# A helical minibinder against the SCO1 protein

Target, the SCO1 protein from Betaproteobacteria: MLSVTRTFLLSAIALATLAACQPKEEAKEASSAPAASAAPAASGESTAKAQARGTDMRKEDIGGDFTLTDGDGKPFSLSDLKGKVVILSFGYTHCPDVCPTELLTYSDTLKQLGDQAKDVKVVFVSIDPERDTPEVIGKYAKQFNPDFIGLTATGDQSLPVIKQQYRVVSAKVNQKEDSENYLVDHSSGAYLIDKNGEVAIFSPYGSEPETIAADVKTLL

Starting binder, 65 residues: DMEIFEMIFENIYRFRKENPEKLDRYRRFRRFLKRRKEEYRKEAGDDPEKREFLEMIEDFLRRYR

Co-folded model of the target and the binder:
């Protein structure tokens, strides 16, 4: 459907979906296929703006508790934050564009919330623990806001299980024979987790701080 | 450690240099750092580590417009 994007409604690609046999067109990755992997909404709609509110995830079997290592080298469980709304995002410190853009957006989101921000925590989980030590990820997160929590997997902690729980996809790319000079393709956006620790809303990459704040307020 | 954060900030600038169409994201990051710098100045007091990080932010903003 490349010819449609050149001249017509660039933002309205409702032609062929990725699956050929449904009554709806397939290119609409609205197929949010939780059974496969939780791809960010932005993958198929590059022109989509963060004007729409996040997606209600309450019907999905997604999320769950986990324990990772914080910037002080201590175990930290998501359940330690019960009673607060959590903005949970996955990324890594060597990400040069998406991760800093998301984290500064979440910092601006907390500013929008004003006094209510004390009931909200931002958690940034590393998908690249080989390079993101506890000290590195913890200090990285705190650069965007001193209350941000950076987490990474150490020891027996299983990042693959957590990625499956949250349907996070990641893979190294752009590596030649030098395994340390690589990028990581990964899911973007944030999971808004309610005060009971359940994933309630998915906020896609590119959402404006005002939109994210509105979604967070529904969970306070 | 300051060397890690210098590398991270340089990677952000390098990416913008290699992808000039993303200049708006870099400008937003710079505006954010300018705000964070002022907050850090108030938070740092006499803390040597925070002052050192503040100097790194100031140097980055000066060198990488």
């Amino acid at each position: 459907m490349l010819s449609v994007t050149r001249t017509f409604l660039l933002s309205a690609i409702a032609l062929a979906t990725l699956a050929a046999c449904q009554p709806k067109e397939e290119a609409k990755e609205a197929s949010s296929a939780p059974a496969a992997s939780a791809a960010p909404a932005a993958s198929g709609e590059s022109t989509a703006k963060a004007q729409a509110r996040g997606t209600d995830m309450r019907k999905e079997d997604i999320g769950g508790d986990f324990t990772l290592t914080d910037g002080d080298g201590k175990p930290f469980s998501l359940s330690d934050l019960k009673g607060k709304v959590v903005i949970l995002s996955f990324g890594y410190t060597h990400c040069p564009d998406v991760c800093p853009t998301e984290l500064l957006t979440y910092s601006d989101t907390l500013k929008q919330l004003g006094d209510q921000a004390k009931d909200v925590k931002v958690v940034f989980v590393s998908i690249d623990p080989e390079r993101d030590t506890p000290e590195v990820i913890g200090k990285y997160a705190k650069q965007f806001n001193p209350d941000f929590i950076g987490l990474t997997a150490t020891g027996d902690q299983s990042l693959p299980v957590i990625k499956q729980q949250y349907r996070v996809v990641s893979a190294k790319v752009n590596q030649k024979e030098d395994s340390e000079n690589y990028l990581v393709d990964h899911s973007s956006g944030a999971y808004l987790i309610d005060k009971n620790g359940e994933v309630a809303i998915f906020s896609p990459y590119g959402s404006e701080p005002e939109t994210i704040a509105a979604d967070v307020k529904t969970l306070l | 450690d300051m060397e890690i954060f210098e590398m991270i900030f340089e990677n952000i600038y390098r990416f913008r240099k290699e992808n000039p169409e993303k200049l708006d994201r870099y400008r937003r990051f710079r505006r954010f750092l300018k705000r964070r710098k002022e907050e850090y100045r108030k938070e740092a007091g006499d803390d040597p580590e925070k002052r050192e990080f503040l100097e790194m932010i100031e140097d980055f903003l000066r060198r990488y417009r």

The site on the target comprised a loop bearing Thr93, His94, Pro96 and Asp97, a helical stretch from Pro100 to Lys111, and another from Val136 to Phe144. All structures and changes in binding were computed, not measured.

Each step was compared with the baseline, the best design up to that point. The initial baseline was the starting binder, which could not be placed on the target with confidence.

## The first helix and the target's loop

Step 1 made the mutation F15Y, which was predicted to improve binding. The binder now took a defined position, with Tyr15 of its first helix resting against the target's Pro96 and Asp97. An aromatic ring with a polar tip plausibly suited a proline next to an acid, although there were no reliable earlier contacts to compare. F15Y was carried forward.

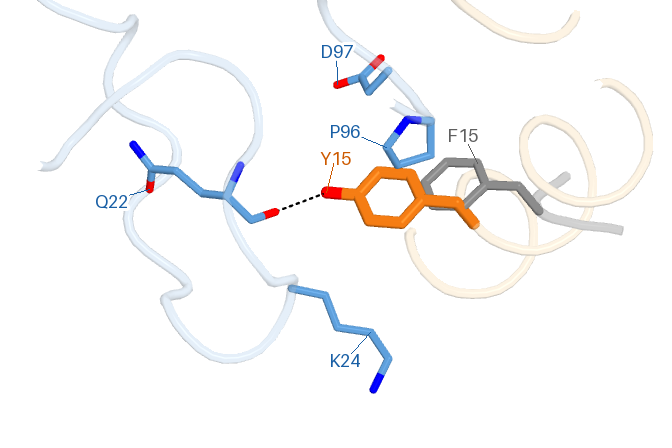
F15Y is shown with the old side chain in gray, the new one in orange, and the target's Gln22, Lys24, Pro96 and Asp97 in blue. Here and below, any dashes link polar atoms that lie close in one sampled model; the text goes by what most predictions agree on, which may be fewer bonds.

Under I8M and R28S, in step 2, the predicted interface became weaker. The binder's Ile8 had lain against the target's Thr93 and Tyr140. Its Arg28, on the second helix, had touched the target's Leu104, hydrogen-bonded to Thr105 and formed a salt bridge with Asp108. The variant had no dependable placement. Serine's lack of reach and charge may have mattered, but either mutation could have been responsible.

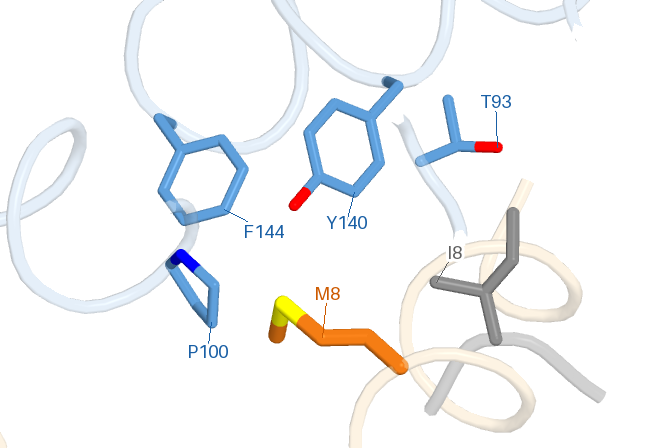
I8M is shown among the target's Thr93, Pro100, Tyr140 and Phe144.

Step 3, R16W with N19Q, seemed to hurt modelled binding. The binder's Arg16 had formed a salt bridge with the target's Asp97 and a hydrogen bond to its backbone, while Asn19, in a binder loop, had no lasting contact. No trustworthy complex emerged. Tryptophan may have been too bulky here, though its effect was not isolated.

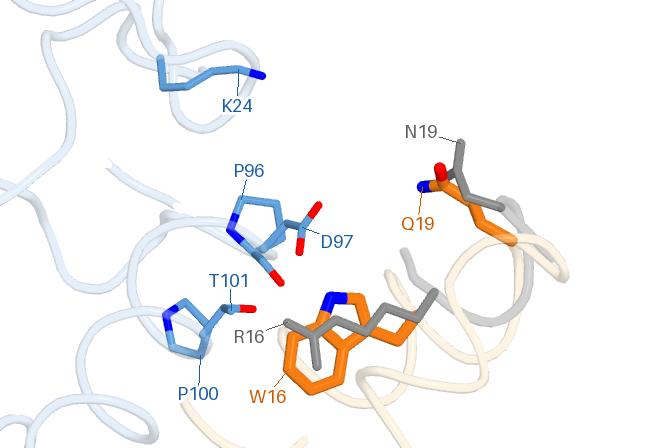
R16W and N19Q are shown with the target's Lys24, Pro96, Asp97, Pro100 and Thr101.

In step 4, Y15T was expected to weaken the complex. The binder gave up the ring that had covered the target's Pro96 and Asp97, and its position became uncertain. Threonine also has a hydroxyl, so that group alone appeared insufficient without the reach and surface of a ring.

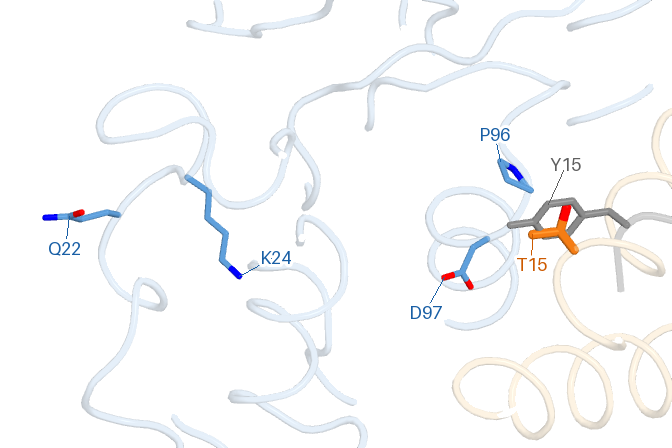
Y15T is shown beside the target's Gln22, Lys24, Pro96 and Asp97.

With R16L, in step 5, predicted binding was greatly improved. The binder's Arg16 had been bonded to the target's Asp97, whereas Leu16 made no persistent contact. The binder shifted, however. Its Ile4 replaced Phe5 against the target's Lys139 and Tyr140, its Asp1 backbone hydrogen-bonded to the target's Gln143, and its Ile8 left the target's Thr93.

The gain was therefore probably indirect, arising from the new seating or from packing within the binder. An exposed salt bridge can be worth little, since both partners must shed water to form it. R16L joined F15Y in the baseline.

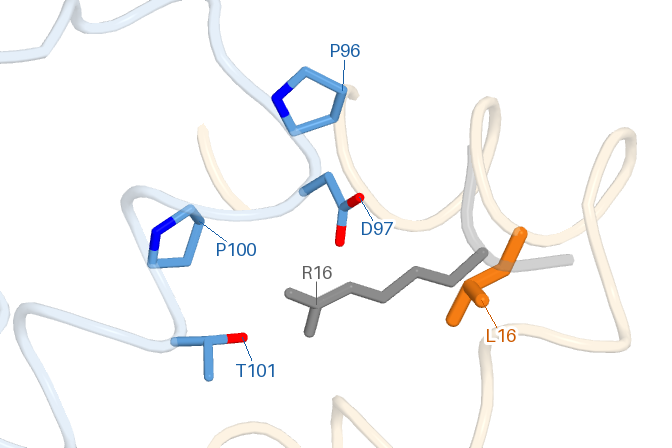
R16L is shown near the target's Pro96, Asp97, Pro100 and Thr101.

## Positions 26, 8 and 2 of the binder

Under Y26M, in step 6, the computed interface became far weaker. Tyr26, on the binder's second helix, had hydrogen-bonded to the backbone of the target's Pro96. Methionine, whose side chain cannot donate that bond, only grazed the target's Asp97 and Thr101. The binder moved, and its Tyr15 lost a hydrogen bond to the target's Asp97. In this background, Tyr26 seemed to help position the binder on the loop.

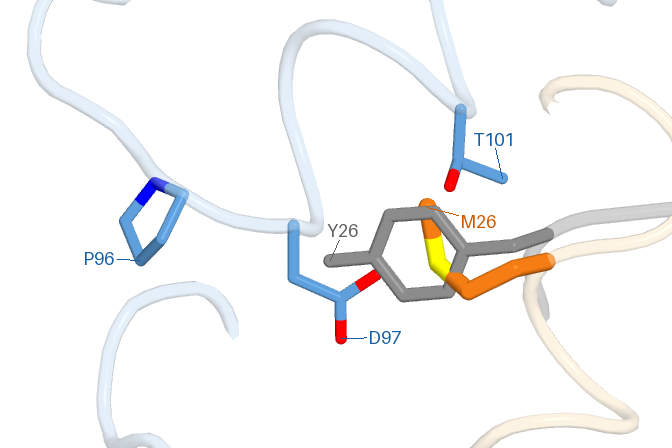
Y26M is shown with the target's Pro96, Asp97 and Thr101.

Step 7, I8K, appeared to hurt predicted binding severely. The binder's Ile8 had nestled against the target's Tyr140, Gln143 and Phe144, and with lysine there no reliable arrangement was found. The likely cause was the cost of burying a charge in a largely aromatic patch where none of these partners could neutralize it.

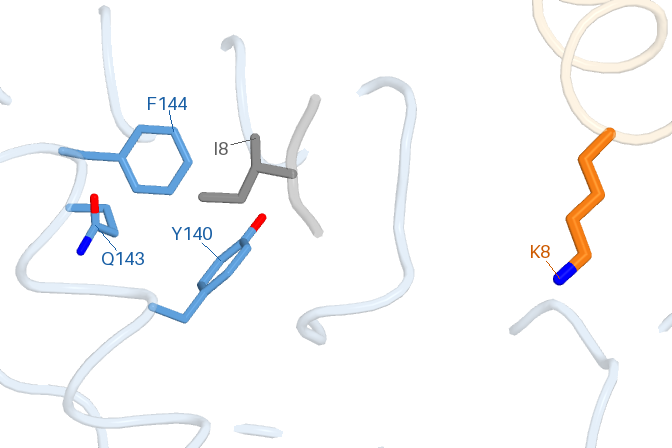
I8K is shown with the variant superposed on the earlier pose, beside the target's Tyr140, Gln143 and Phe144.

In step 8, M2L was expected to weaken the complex greatly. Neither residue had a stable contact with the target, yet the binder shifted. Its Ile12 left the target's Pro100 and its Arg36 lost a hydrogen bond to the target's Gln143, while its Asn11 reached the target's His94. Contacts at the mutated position did not explain the result.

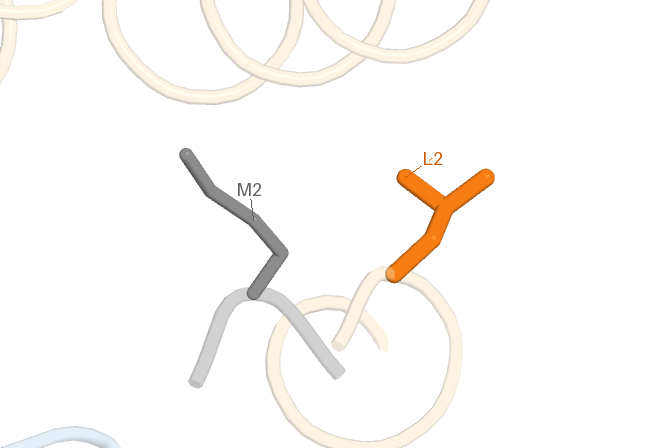
M2L is shown with the old binder superposed on the new pose and no target residue close enough to draw.

## The second helix and the surface around the target's Leu104

With F29V and F32W, in step 9, modelled binding was improved. Both binder phenylalanines had touched the target's Leu104, and Phe32 had also met Gln143. These contacts survived, while Val29 added the target's Pro100 and Trp32 added its Phe144. A small side chain one turn from a large one may have fitted this nonpolar surface better than two equal rings. Neither mutation could be credited alone, and both entered the baseline.

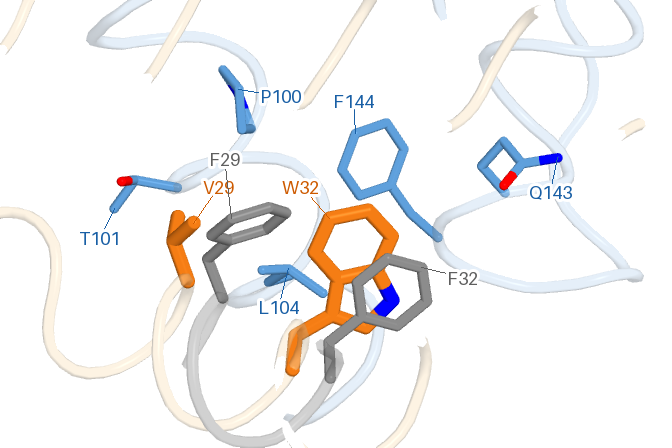
F29V and F32W are shown against the target's Pro100, Thr101, Leu104, Gln143 and Phe144.

Under R25P, in step 10, the predicted interface became weaker. The binder's Arg25 had formed salt bridges with the target's Glu25 and Asp97, and its backbone had hydrogen-bonded to the target's Thr101. Proline kept none of this and may also have distorted the helix. As the binder shifted, its Arg28 lost the bond to the target's Thr105. New links from binder Arg31 to target Asp108, and from binder Trp32 to the target's Gln143 backbone, evidently did not compensate.

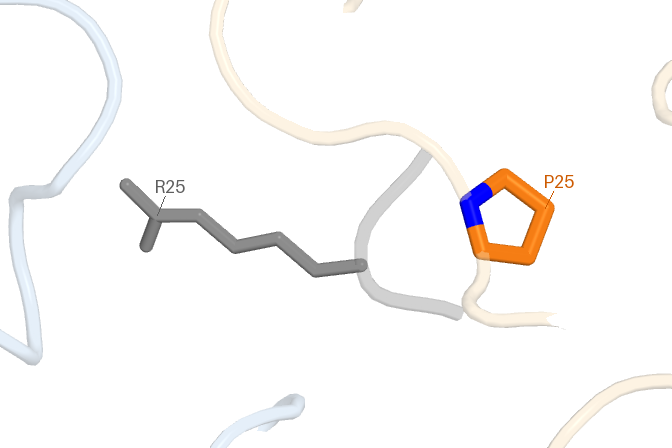
R25P is shown with the old binder overlaid on the new pose and no target residue within drawing range.

Step 11, Y15F with W32L, seemed to hurt computed binding badly. The binder's Phe15 kept the target's Pro96 but not Asp97, and its Leu32 kept the target's Leu104 but not Gln143 or Phe144. The binder moved and made some new contacts, but its Arg28 left the target's Leu104 and Asp108, and its Tyr26 lost a hydrogen bond to the target's Asp97. Leucine was perhaps too small to span the two target helices, although the mutations were not separated.

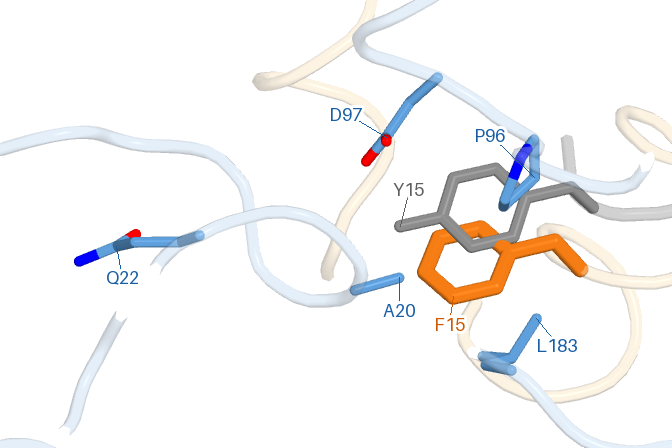
Y15F is shown with nearby target residues, including Gln22, Pro96 and Asp97.

## Polar and charged positions on both helices

In step 12, N11E was expected to weaken the complex. The binder's Asn11 had lain against the target's His94 and Pro96, whereas glutamate touched only His94. A new contact between binder Met7 and target Tyr140 did not make up the difference. A short, neutral amide probably suited this loop, which already carried an acid, better than a longer anion.

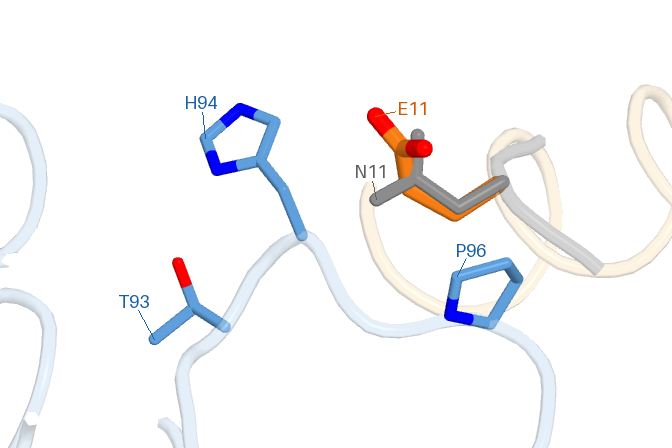
N11E is shown beside the target's Thr93, His94 and Pro96.

With D24E and W32E, in step 13, predicted binding was compromised. Binder position 24 had no regular contact before or after, and Glu32 retained only the target's Leu104. The shifted binder gained salt bridges from its Arg27 and Arg31 to the target's Glu208 and Asp108, respectively, but its Val29 left the target's Pro100. Replacing a broad ring with a charge on a nonpolar surface was the likelier cause, though unproven.

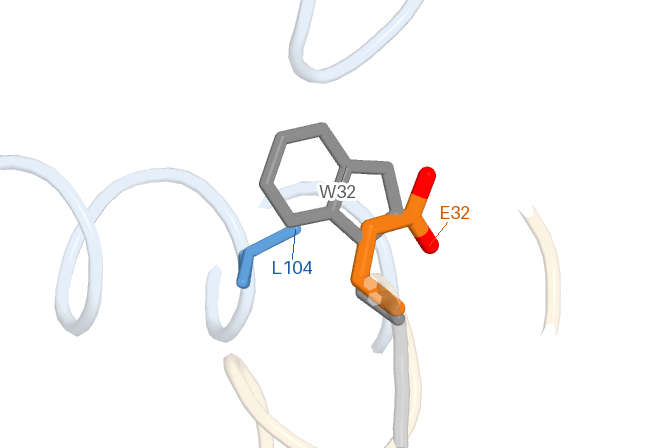
W32E is shown near the target's Leu104, with the old binder superposed on the new pose.

Under R25H, in step 14, the modelled interface became neither clearly stronger nor weaker. The binder's His25 kept the backbone hydrogen bond to the target's Thr101 and replaced the salt bridges with a hydrogen bond to the target's Asp97, while the binder's Tyr26 lost its own bond to that acid. A full positive charge thus seemed dispensable here. The baseline retained Arg25.

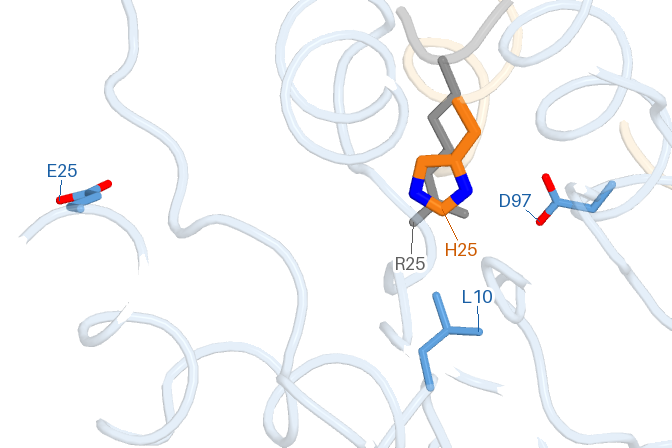
R25H is shown with the target's Leu10, Glu25 and Asp97.

## Side chains facing the target's Pro96 and Gln143

Step 15, F5Y with Y26F, appeared to hurt predicted binding. Binder position 5 merely brushed the target's Gln143 with either ring. The binder's Phe26 lay against the target's Pro96 and Asp97 but lacked tyrosine's hydrogen bonds to them, and a shift drew binder Tyr15 off Asp97. The missing hydroxyl was a plausible cause, but F5Y could not be excluded.

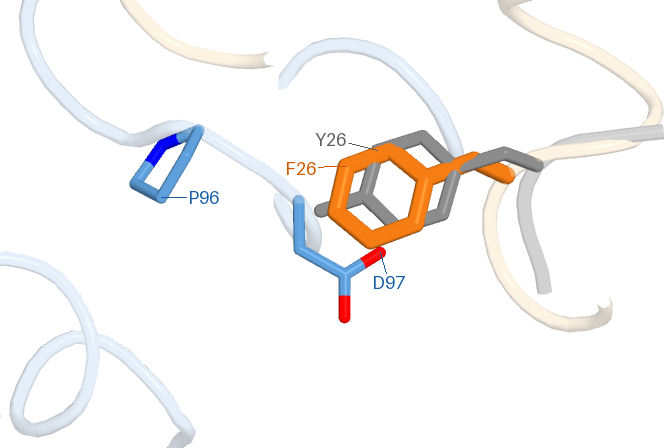
Y26F is shown beside the target's Pro96 and Asp97, with the old binder overlaid on the new pose.

In step 16, Y15F with Y26M was expected to leave the complex about as stable as before. The binder's Phe15 still covered the target's Pro96 and Asp97, and its Met26 touched Asp97 without the former hydrogen bonds. Binder Val29 gained the target's Thr101, while binder Arg25 lost its salt bridge to Asp97.

Y26M had been very costly in step 6, so its effect apparently depended on its surroundings, which now differed at binder positions 15, 29 and 32. Neither hydroxyl seemed indispensable, but the baseline kept both tyrosines.

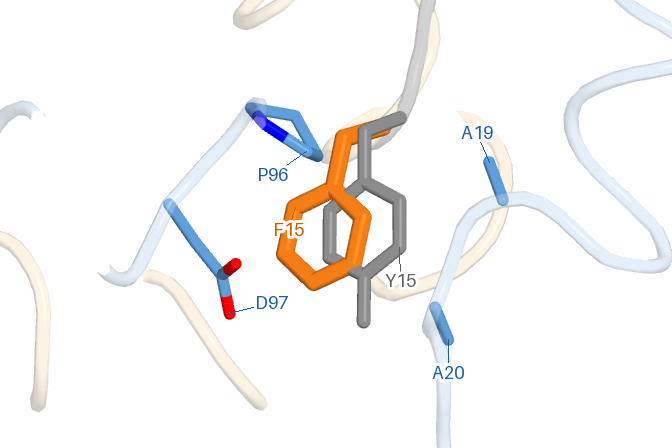
Y15F is shown with the target's Ala19, Ala20, Pro96 and Asp97, the old binder being superposed on the new pose.

With F5Q, in step 17, computed binding was severely compromised. Glutamine hydrogen-bonded to the target's Gln143, which Phe5 had only skimmed. Elsewhere, however, binder Trp32 left the target's Phe144 and binder Tyr26 lost its bond to the target's Asp97. The local contact did not account for the loss; Phe5 may have supported the binder's own packing.

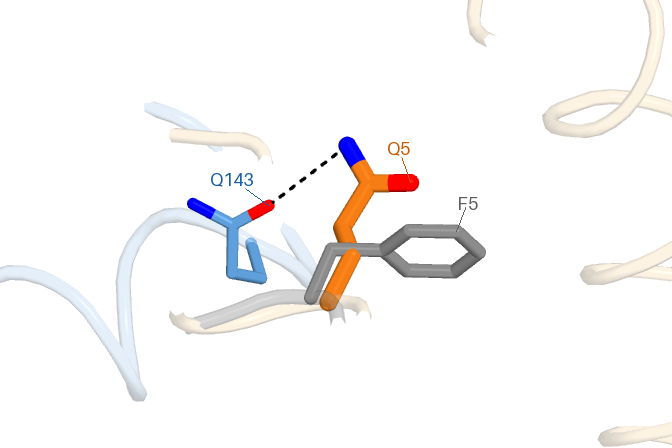
F5Q is shown next to the target's Gln143.

Under I12V, in step 18, the predicted interface stayed about equally strong. The binder's Ile12 had rested on the target's Pro96 and Pro100, which the shorter valine scarcely reached. A looser nonpolar fit appeared tolerable here, and the baseline kept Ile12.

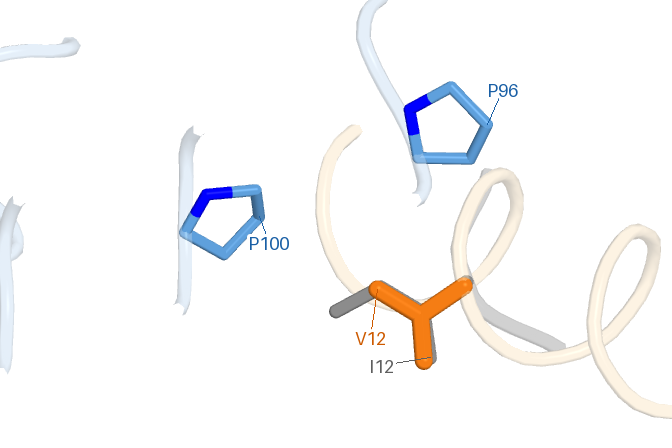
I12V is shown with the target's Pro96 and Pro100.

## The interface as a whole

The best design was the baseline set in step 9. It carried F15Y, R16L, F29V and F32W, had a confidently modelled interface, and was predicted to bind far better than the starting binder.

Final binder: DMEIFEMIFENIYRYLKENPEKLDRYRRVRRWLKRRKEEYRKEAGDDPEKREFLEMIEDFLRRYR

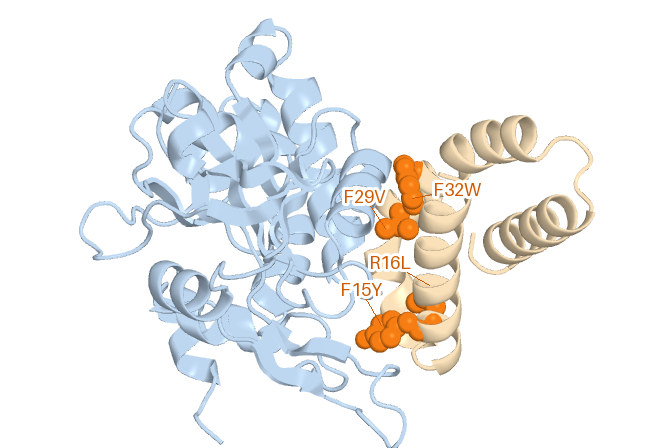
The final complex is shown with the target in pale blue, the binder in pale orange, and the side chains changed from the start as orange spheres.

The predictions favored a nonpolar center. The binder's Ile4 and Ile8 lay on the target helix bearing Tyr140, and its Ile12, or a valine, faced the target's Pro96 and Pro100. A compact Val29 was paired with a broad Trp32 that spanned the target's Leu104 and Phe144.

Along the target's loop, they favored a neutral asparagine at binder position 11, an aromatic ring at 15, and leucine over arginine at 16. Tyrosine was the safest choice at 26, with methionine tolerated in only one background. At the rim, arginine or histidine at binder position 25 suited the target's Asp97, and the binder's Arg28 met the target's Asp108 and Glu208, though it was never tested alone.

The predictions disfavored lysine at binder position 8, glutamate at 11, threonine at 15 and proline at 25, and, on the evidence of paired mutations, leucine or glutamate at 32. They also favored keeping the binder's Met2 and Phe5, whose replacement by leucine and glutamine, respectively, was very costly even though neither had much contact with the target.